# Learning what a Bacillota ubiquitin Mut7-C domain favors in a nanobody

The target is the Ubiquitin Mut7-C domain-containing protein from Bacillota.

Target sequence: MLITIELKGQLIWCVDKKKTIPIETFEGNLKDLIILLRLPESEIGMILVNQKKEPLSYCVKDNDHIIIVPVVGGG

Starting nanobody (VHH) sequence: QVQLVESGGGLVQAGGSLRLSCAASGITVSNNYMAWYRQDPGKQRALVARILPDDSIGYDDSVKGRFTISRDNAKNTVHLQMNSLKPEDTAVYYCNAIVGYNFRAYWGQGTQVTVSS

This is the structural model for those sequences.
Amino acid sequence: MLITIELKGQLIWCVDKKKTIPIETFEGNLKDLIILLRLPESEIGMILVNQKKEPLSYCVKDNDHIIIVPVVGGG
Amino acid sequence: QVQLVESGGGLVQAGGSLRLSCAASGITVSNNYMAWYRQDPGKQRALVARILPDDSIGYDDSVKGRFTISRDNAKNTVHLQMNSLKPEDTAVYYCNAIVGYNFRAYWGQGTQVTVSS
């Protein structure tokens, strides 16, 4: 399984300034994913999967392109 | 250098138990995604159990209530306690880690579990 994570704004600082992260073996929902990435949930405004806003309960699928957008005004 | 070494596999009769161990070096097991995968002959590896950096745990439906993943932080080891084993549980079991500083996946060499009827 391969997914691609794109981080926007100040969130890149949580992952050593990486804007795009490929992950090969992850299985879980978006909540599990932000825990893997060590992103604080309070800093996340919304998550897009293949250009569509999805809730944290969305189960990640092979070849998903995931964009994580920070809260407005935080930075 | 990250290294994962599995042990504890073997031959067991149906209804029996096995405890798999994954000794880690180069990372701590308490800080990283840790998982057990299985591979059947001619098939791709499939997730069996995983534990996230926050210690939340997930299981494949076929093993819930029978298998337990855990960490032993003092020994830097992850375990899979396998109870009520069935012939369908026969596979090679692999330890897997996703390391938090680079998000790279690492694999052990695998340990064979064989459950006879």

Every structure and every outcome below is a computer prediction; no binding has been measured in a laboratory.

## 1. Asn31 and Ala105

What happens when two small edits, N31D and A105S, are made together? Counting residues sequentially along the nanobody, Asn31 sits in CDR1, the first binding loop, and its backbone hydrogen-bonds to the target's Arg38. Ala105 sits in CDR3, the third loop, and packs against the target's Thr25. One edit adds a negative charge, the other a small hydroxyl.

Predicted binding is reduced, and the starting design stays as the template. The model does not settle on a clear placement for this design, so its new contacts cannot be read. Nothing here separates the two edits or explains the result.

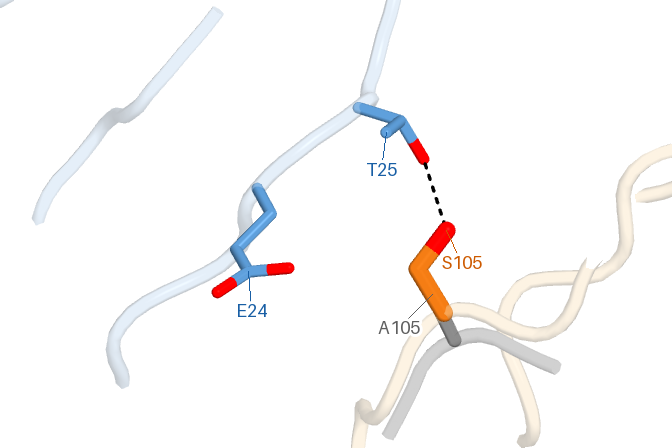
Close-up of A105S, with the old side chain in gray, the new one in orange and the target's residues, Glu24 and Thr25, in blue. Only one of the repeated predictions is pictured each time, with dashes for its possible hydrogen bonds; the description keeps to bonds found in a majority of the models.

## 2. Tyr33, Pro53 and Phe103

Can the greasy contacts be remodelled with Y33M, P53L and F103Y? In the template, Tyr33 in CDR1 packs on the target's Leu36. Pro53 in CDR2, the second loop, lies against Leu36 and Arg38 of the target. Phe103 in CDR3 packs among the target's Val15, Ile21 and Leu37.

With all three edits in place, predicted binding is reduced, and the template does not change. No reliable arrangement emerges, so the new contacts stay unknown. One possible reason is that F103Y brings a polar hydroxyl to a surface made of purely greasy side chains, but the other two edits could matter as much.

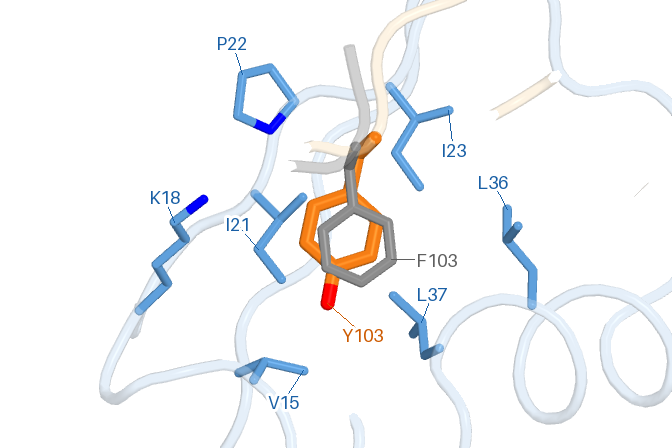
Close-up of F103Y, with the target's Val15, Lys18, Ile21, Pro22, Ile23, Leu36 and Leu37.

## 3. Arg50, Asp54 and Phe103

What if three quite different side chains all become valine, through R50V, D54V and F103V? Arg50 in CDR2 forms a salt bridge with the target's Asp32. Asp54, also in CDR2, packs on the target's Ile35. Phe103 still fills its place beside Val15, Ile21 and Leu37.

Predicted binding is greatly reduced, so the starting design remains the template. Again the model offers no dependable placement. A likely contributor is charge: valine cannot pair with the target's acidic Asp32 as arginine does. Valine is also much smaller than phenylalanine, and the design cannot say which loss weighs more.

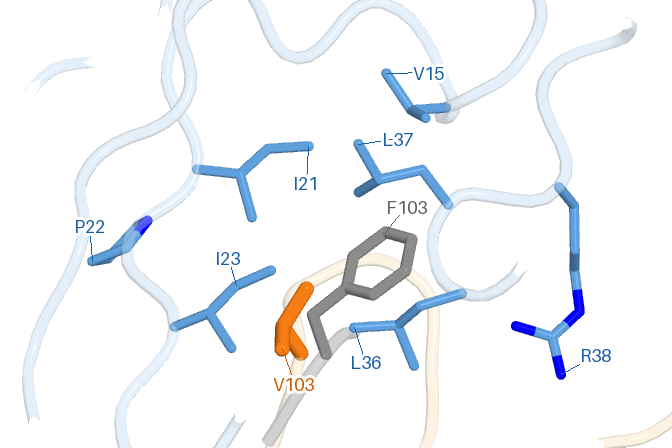
Close-up of F103V, the variant laid onto the earlier design's pose, with the target's Val15, Ile21, Pro22, Ile23, Leu36, Leu37 and Arg38.

## 4. Asn31, Gly58 and Asn102

Could added charge help, in the form of N31D, G58K and N102D? Asn31 offers its backbone to the target's Arg38. Gly58, in CDR2, and Asn102, in CDR3, have no steady contact with the target.

Here predicted binding is improved, and this design becomes the template, with Asp31, Lys58 and Asp102. Asp31 keeps the backbone hydrogen bond to Arg38, and Asp102 still touches nothing steadily. Lys58 packs on the target's Glu27 and forms a salt bridge with it, a natural match of opposite charges and the likeliest source of the gain.

The surroundings shift too. Tyr33's side chain now hydrogen-bonds to the backbone of the target's Thr25 and Glu27, and Arg50's side chain bonds to the backbone of Glu27. In exchange, Tyr33 leaves Leu36, and Pro53 leaves Leu36 and Arg38. N31D also appears in the first design, with a different partner and a different result, so its own effect stays open.

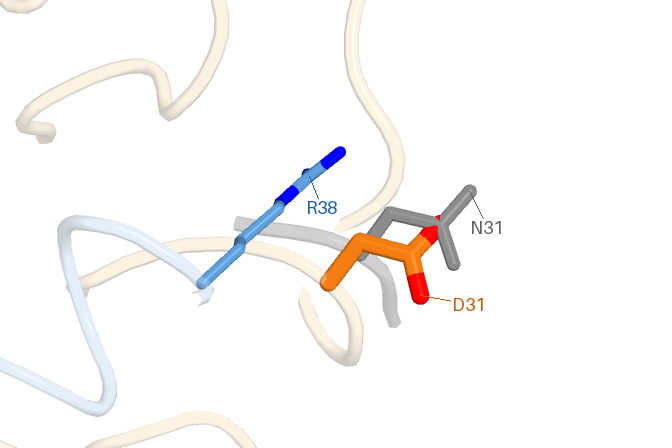
Close-up of N31D, with the target's Arg38.

## 5. Tyr33, Lys58 and Ala105

How much freedom do these positions allow when Y33H, K58R and A105T arrive together? Tyr33 now bonds to the backbone of the target's Thr25 and Glu27 and packs on Phe26. Lys58 holds its salt bridge with Glu27. Ala105 makes only slight contact with the target's Glu24 and Thr25.

Predicted binding is greatly reduced, and the template stands. No trustworthy placement is available to show what the new residues do. K58R keeps the positive charge, so loss of charge at that position is an unlikely cause. Histidine is smaller than tyrosine and lacks its hydroxyl, which may matter, though the three edits cannot be told apart.

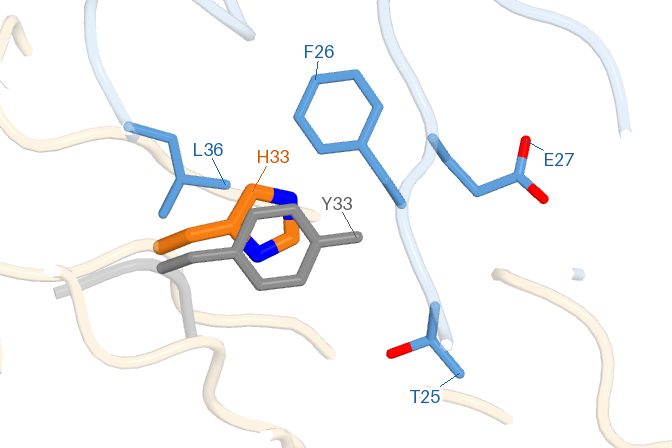
Close-up of Y33H, with the target's Thr25, Phe26, Glu27 and Leu36.

## 6. Tyr33 and Ser56

Would a small acidic residue serve in place of the tyrosine, as in Y33D combined with S56G? Tyr33 has the same role as before, bonding to the backbone of Thr25 and Glu27 and covering Phe26. Ser56, in CDR2, only grazes the target's Asp32.

The answer is a large drop: predicted binding is greatly reduced, and the template is kept. The model finds no clear placement here either. Aspartate has no aromatic ring to set against Phe26, and it carries a negative charge into the neighborhood of the target's Glu27. That is a plausible reason, although S56G is present as well.

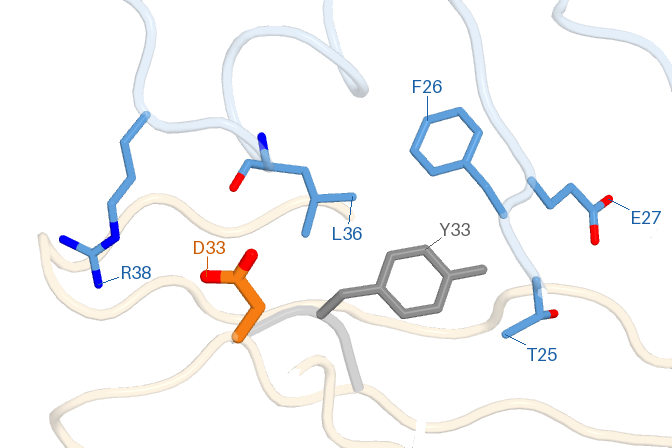
Close-up of Y33D, with the target's Thr25, Phe26, Glu27, Leu36 and Arg38.

## 7. Gly100

What does a single hydroxymethyl group do in CDR3? The edit is G100S, alone. Gly100 has no side chain and makes only a faint contact with the target's Arg38.

Predicted binding is improved, and Ser100 enters the template. The serine hydrogen-bonds to Arg38. Because this is the only edit, the change belongs to it, and the probable reason is simple: a polar side chain gives the charged arginine a partner that glycine cannot offer.

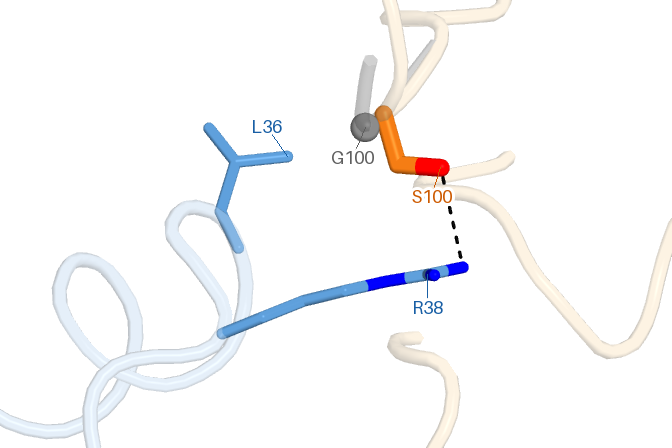
Close-up of G100S, with the target's Leu36 and Arg38.

## 8. Pro53

Is proline the best greasy residue for the tip of CDR2, or does P53I change matters? In the current template Pro53 makes only light contact with the target's Ile35.

Predicted binding is improved once more, and Ile53 joins the template. It packs on both Ile35 and Arg38. Elsewhere, Tyr33 and Phe103 each gain packing on the target's Leu36. Isoleucine's larger, flexible greasy side chain probably covers this surface better than proline's compact ring.

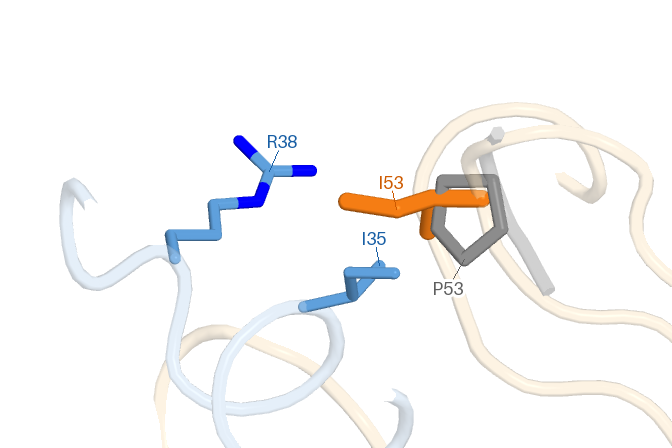
Close-up of P53I, with the target's Ile35 and Arg38.

## 9. Lys58 and Ile98

Can polar groups stand in for a charge and a greasy side chain, using K58S and I98T? Lys58 forms its salt bridge with the target's Glu27. Ile98, in CDR3, packs on the target's Ile23, Phe26 and Leu36.

Predicted binding is reduced, and the template holds. Ser58 only skims Glu27. Thr98 does find new hydrogen bonds, to Thr25's side chain and backbone, and still packs on Leu36, but it gives up Ile23 and Phe26. Tyr33 loses its bond to Thr25's backbone and its packing on Leu36, while Tyr37, a framework residue, loses its own bond to Thr25's backbone. The likely lesson is that the new polar contacts do not repay the lost charge pair and greasy packing, with the two edits' shares unknown.

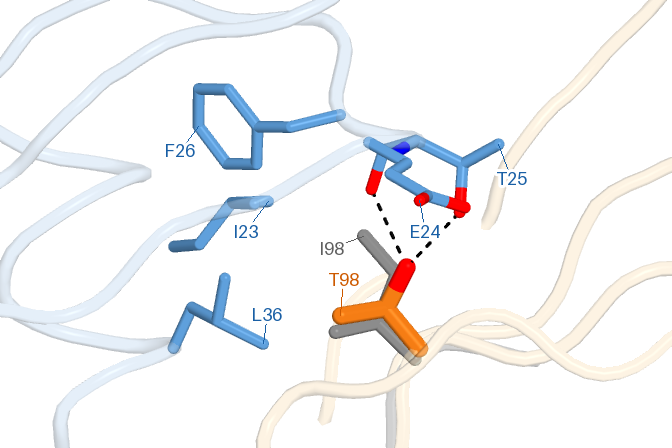
Close-up of I98T, with the target's Ile23, Glu24, Thr25, Phe26 and Leu36.

## 10. Ile53 and Ala105

Does the exact shape of the greasy residue at position 53 matter, and can position 105 take a hydroxyl? The edits are I53L and A105S. Ile53 packs on the target's Ile35 and Arg38, and Ala105 lightly meets Glu24 and Thr25.

Predicted binding is unchanged, so the template is not replaced. Leu53 trades Ile35 for Leu36 and keeps Arg38. Ser105 packs on Thr25 and hydrogen-bonds to it. Leucine and isoleucine are similar in size and greasiness, which may be why one contact simply replaces another. The extra hydrogen bond brings no visible gain.

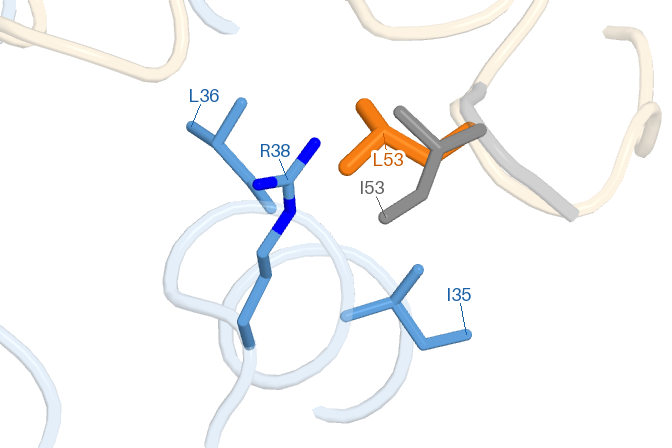
Close-up of I53L, with the target's Ile35, Leu36 and Arg38.

## 11. Leu52 and Ser100

What if two positions take asparagine, through L52N and S100N? Leu52, in CDR2, packs on the target's Asp32, an awkward pairing of a greasy side chain with a charged one. Ser100 now has only marginal contact with Arg38.

Predicted binding is improved, and the template takes on Asn52 and Asn100. Asn52's side chain hydrogen-bonds to the backbone of Asp32, and Ile53 gains packing on the target's Leu36. Asn100 touches Arg38 as lightly as serine does. The contacts therefore point toward the better polarity match at position 52, but the edits are never separated.

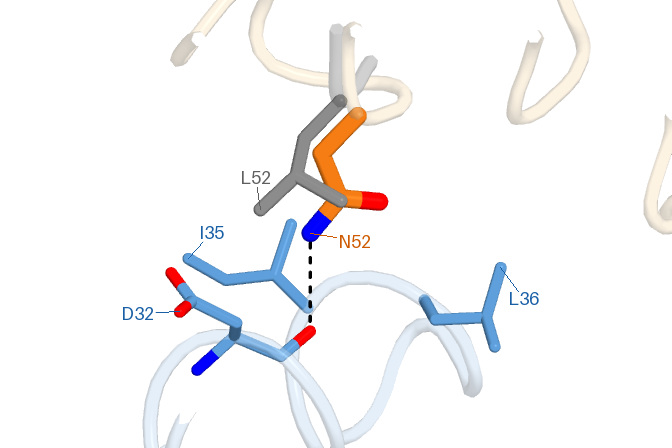
Close-up of L52N, with the target's Asp32, Ile35 and Leu36.

## 12. Tyr33

How much can one hydroxyl be worth? Y33F removes it and leaves the aromatic ring. Tyr33 bonds to the backbone of the target's Thr25 and Glu27 and packs on Phe26 and Leu36.

Predicted binding is greatly reduced, and Tyr33 stays in the template. Phe33 packs on Asp32, Ile35 and Leu36, and both backbone hydrogen bonds are gone. Its neighbors change as well: Asn52 bonds to Asp32's side chain instead of its backbone, Ile53 loses Leu36, and Lys58 loses its packing on Glu27. With only one edit made, the missing hydroxyl is the natural explanation.

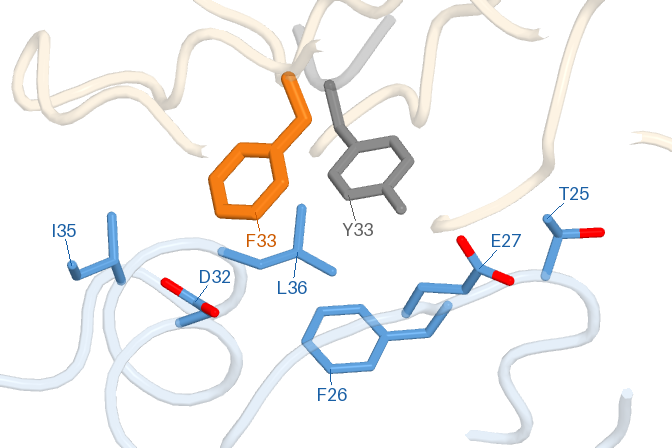
Close-up of Y33F, with the target's Thr25, Phe26, Glu27, Asp32, Ile35 and Leu36.

## 13. Ile53

What does I53L do by itself in the current template? Ile53 now packs on the target's Ile35, Leu36 and Arg38.

Nothing measurable shifts: predicted binding is unchanged, and the template keeps isoleucine. Leu53 retains Leu36 and Arg38 but lets go of Ile35. The two side chains are close in size and equally greasy, so the surface probably accepts either.

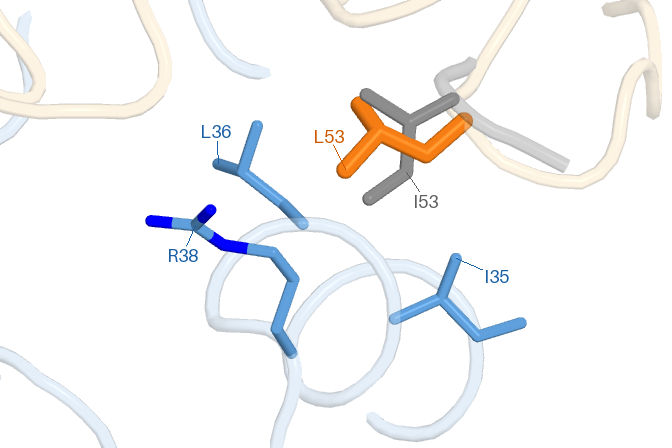
Close-up of I53L, with the target's Ile35, Leu36 and Arg38.

## 14. Asp54

Does Asp54 earn its place, or can D54G strip it away? The aspartate packs on the target's Ile35, a contact between a charged residue and a greasy one.

Predicted binding is again unchanged, and the template retains Asp54. Gly54 makes no steady contact with the target, and Ile53 loses its packing on Arg38. Since a charged side chain gains little from a greasy neighbor, the lost contact was probably worth little.

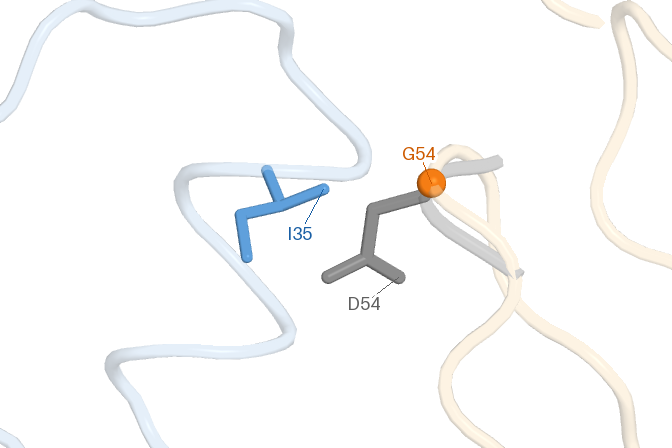
Close-up of D54G, with the target's Ile35.

## 15. Arg50 and Phe103

Will close relatives do, when R50K preserves a charge and F103L preserves greasiness? Arg50 bonds to the backbone of the target's Glu27 and forms a salt bridge with Asp32. Phe103 packs on five target residues: Val15, Ile21, Ile23, Leu36 and Leu37.

Predicted binding is greatly reduced, and the template is untouched. Lys50 keeps both of arginine's contacts. Leu103 keeps only Ile21 and Leu37. Further off, Tyr33 loses its bond to Thr25's backbone, and Lys58 loses its hold on Glu27 entirely. Leucine is smaller than phenylalanine and has no ring, so F103L is the stronger suspect, though R50K is not cleared.

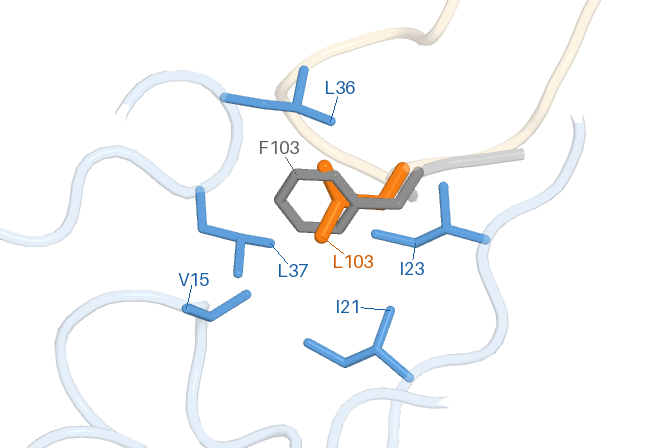
Close-up of F103L, with the target's Val15, Ile21, Ile23, Leu36 and Leu37.

## 16. Asn52 and Asp54

Is there room for more bulk in CDR2, with N52Y and D54E? Asn52 hydrogen-bonds to the backbone of the target's Asp32, and Asp54 packs on Ile35.

Predicted binding is greatly reduced, and the template remains as it is. The model gives no firm placement, so the new contacts are unknown. Tyrosine is far larger than asparagine and may not fit where the smaller residue does, but D54E also lengthens a side chain, and the pair is not split.

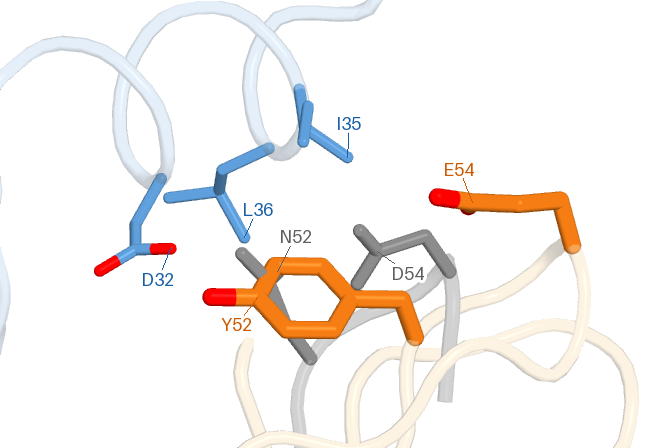
Close-up of N52Y and D54E, with the target's Asp32, Ile35 and Leu36.

## 17. Arg50, Ile98 and Asn100

What follows from R50G, I98F and N100I together? Arg50 holds Asp32 and the backbone of Glu27. Ile98 packs on the target's Thr25, Phe26 and Leu36. Asn100 just reaches Arg38.

Predicted binding is greatly reduced, and the template keeps all three residues. Gly50 touches nothing steadily, Phe98 packs only on Ile23, and Ile100 packs on Leu37. Phe103 gains Lys18, and Ala105 gains packing and a backbone hydrogen bond at Glu24. Against that, Tyr33 and Tyr37 lose their bonds to Thr25's backbone, and Lys58 loses its packing on Glu27. Losing the positive charge opposite Asp32 is a likely part of the cause, but not a proven one.

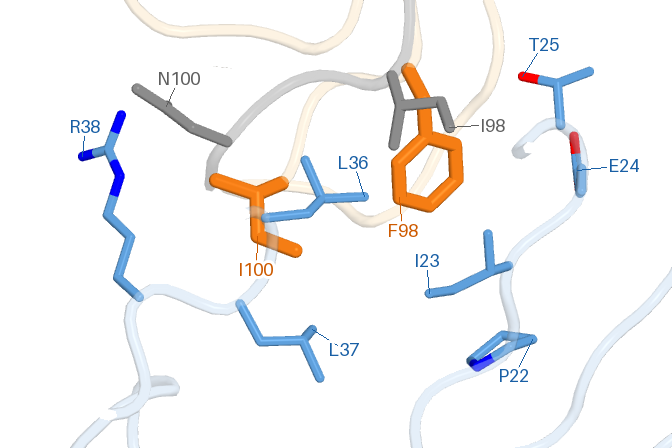
Close-up of I98F and N100I, with the target's Pro22, Ile23, Glu24, Thr25, Leu36, Leu37 and Arg38.

## The best design

The best design overall is the one that gains L52N and S100N in section 11. Relative to the start it carries N31D, L52N, P53I, G58K, G100N and N102D, and its predicted binding is greatly improved.

Best design sequence: QVQLVESGGGLVQAGGSLRLSCAASGITVSDNYMAWYRQDPGKQRALVARINIDDSIKYDDSVKGRFTISRDNAKNTVHLQMNSLKPEDTAVYYCNAIVNYDFRAYWGQGTQVTVSS

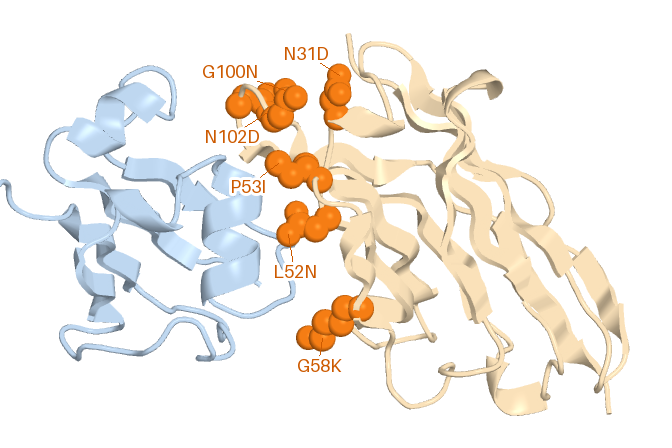
The whole final complex, with the target in pale blue, the binder in pale orange and the side chains that differ from the start as orange spheres.

## What this target wants from a binder

The predictions favor a binder that meets the target's greasy patch with greasy side chains and its acidic residues with positive ones.

Position 33 wants tyrosine. Every replacement tried there accompanies a loss, and Y33F alone shows that the ring without its hydroxyl is not enough. Position 103 favors phenylalanine, deep among Val15, Ile21, Ile23, Leu36 and Leu37; tyrosine, valine and leucine all appear in weaker designs, though always with other edits. Position 98 seems to prefer isoleucine over threonine or phenylalanine, with the same caution.

For charge, lysine at 58 suits Glu27, and arginine at 50 suits Asp32. Neutral replacements at either position occur only in weaker designs. So do the swaps that keep the charge, K58R and R50K, but their partner edits leave the blame unsettled.

At position 53, isoleucine improves on proline, and leucine serves about equally well. Position 52 appears to favor a small polar residue, asparagine, over leucine, and bulky tyrosine looks risky. Position 100 gains from serine over glycine, and asparagine is also accepted. Asp54 seems dispensable, since glycine does as well.

What to avoid, then, is removing Tyr33's hydroxyl, shrinking or adding polarity to the greasy contacts at 98 and 103, and giving up positive charge opposite Asp32 and Glu27.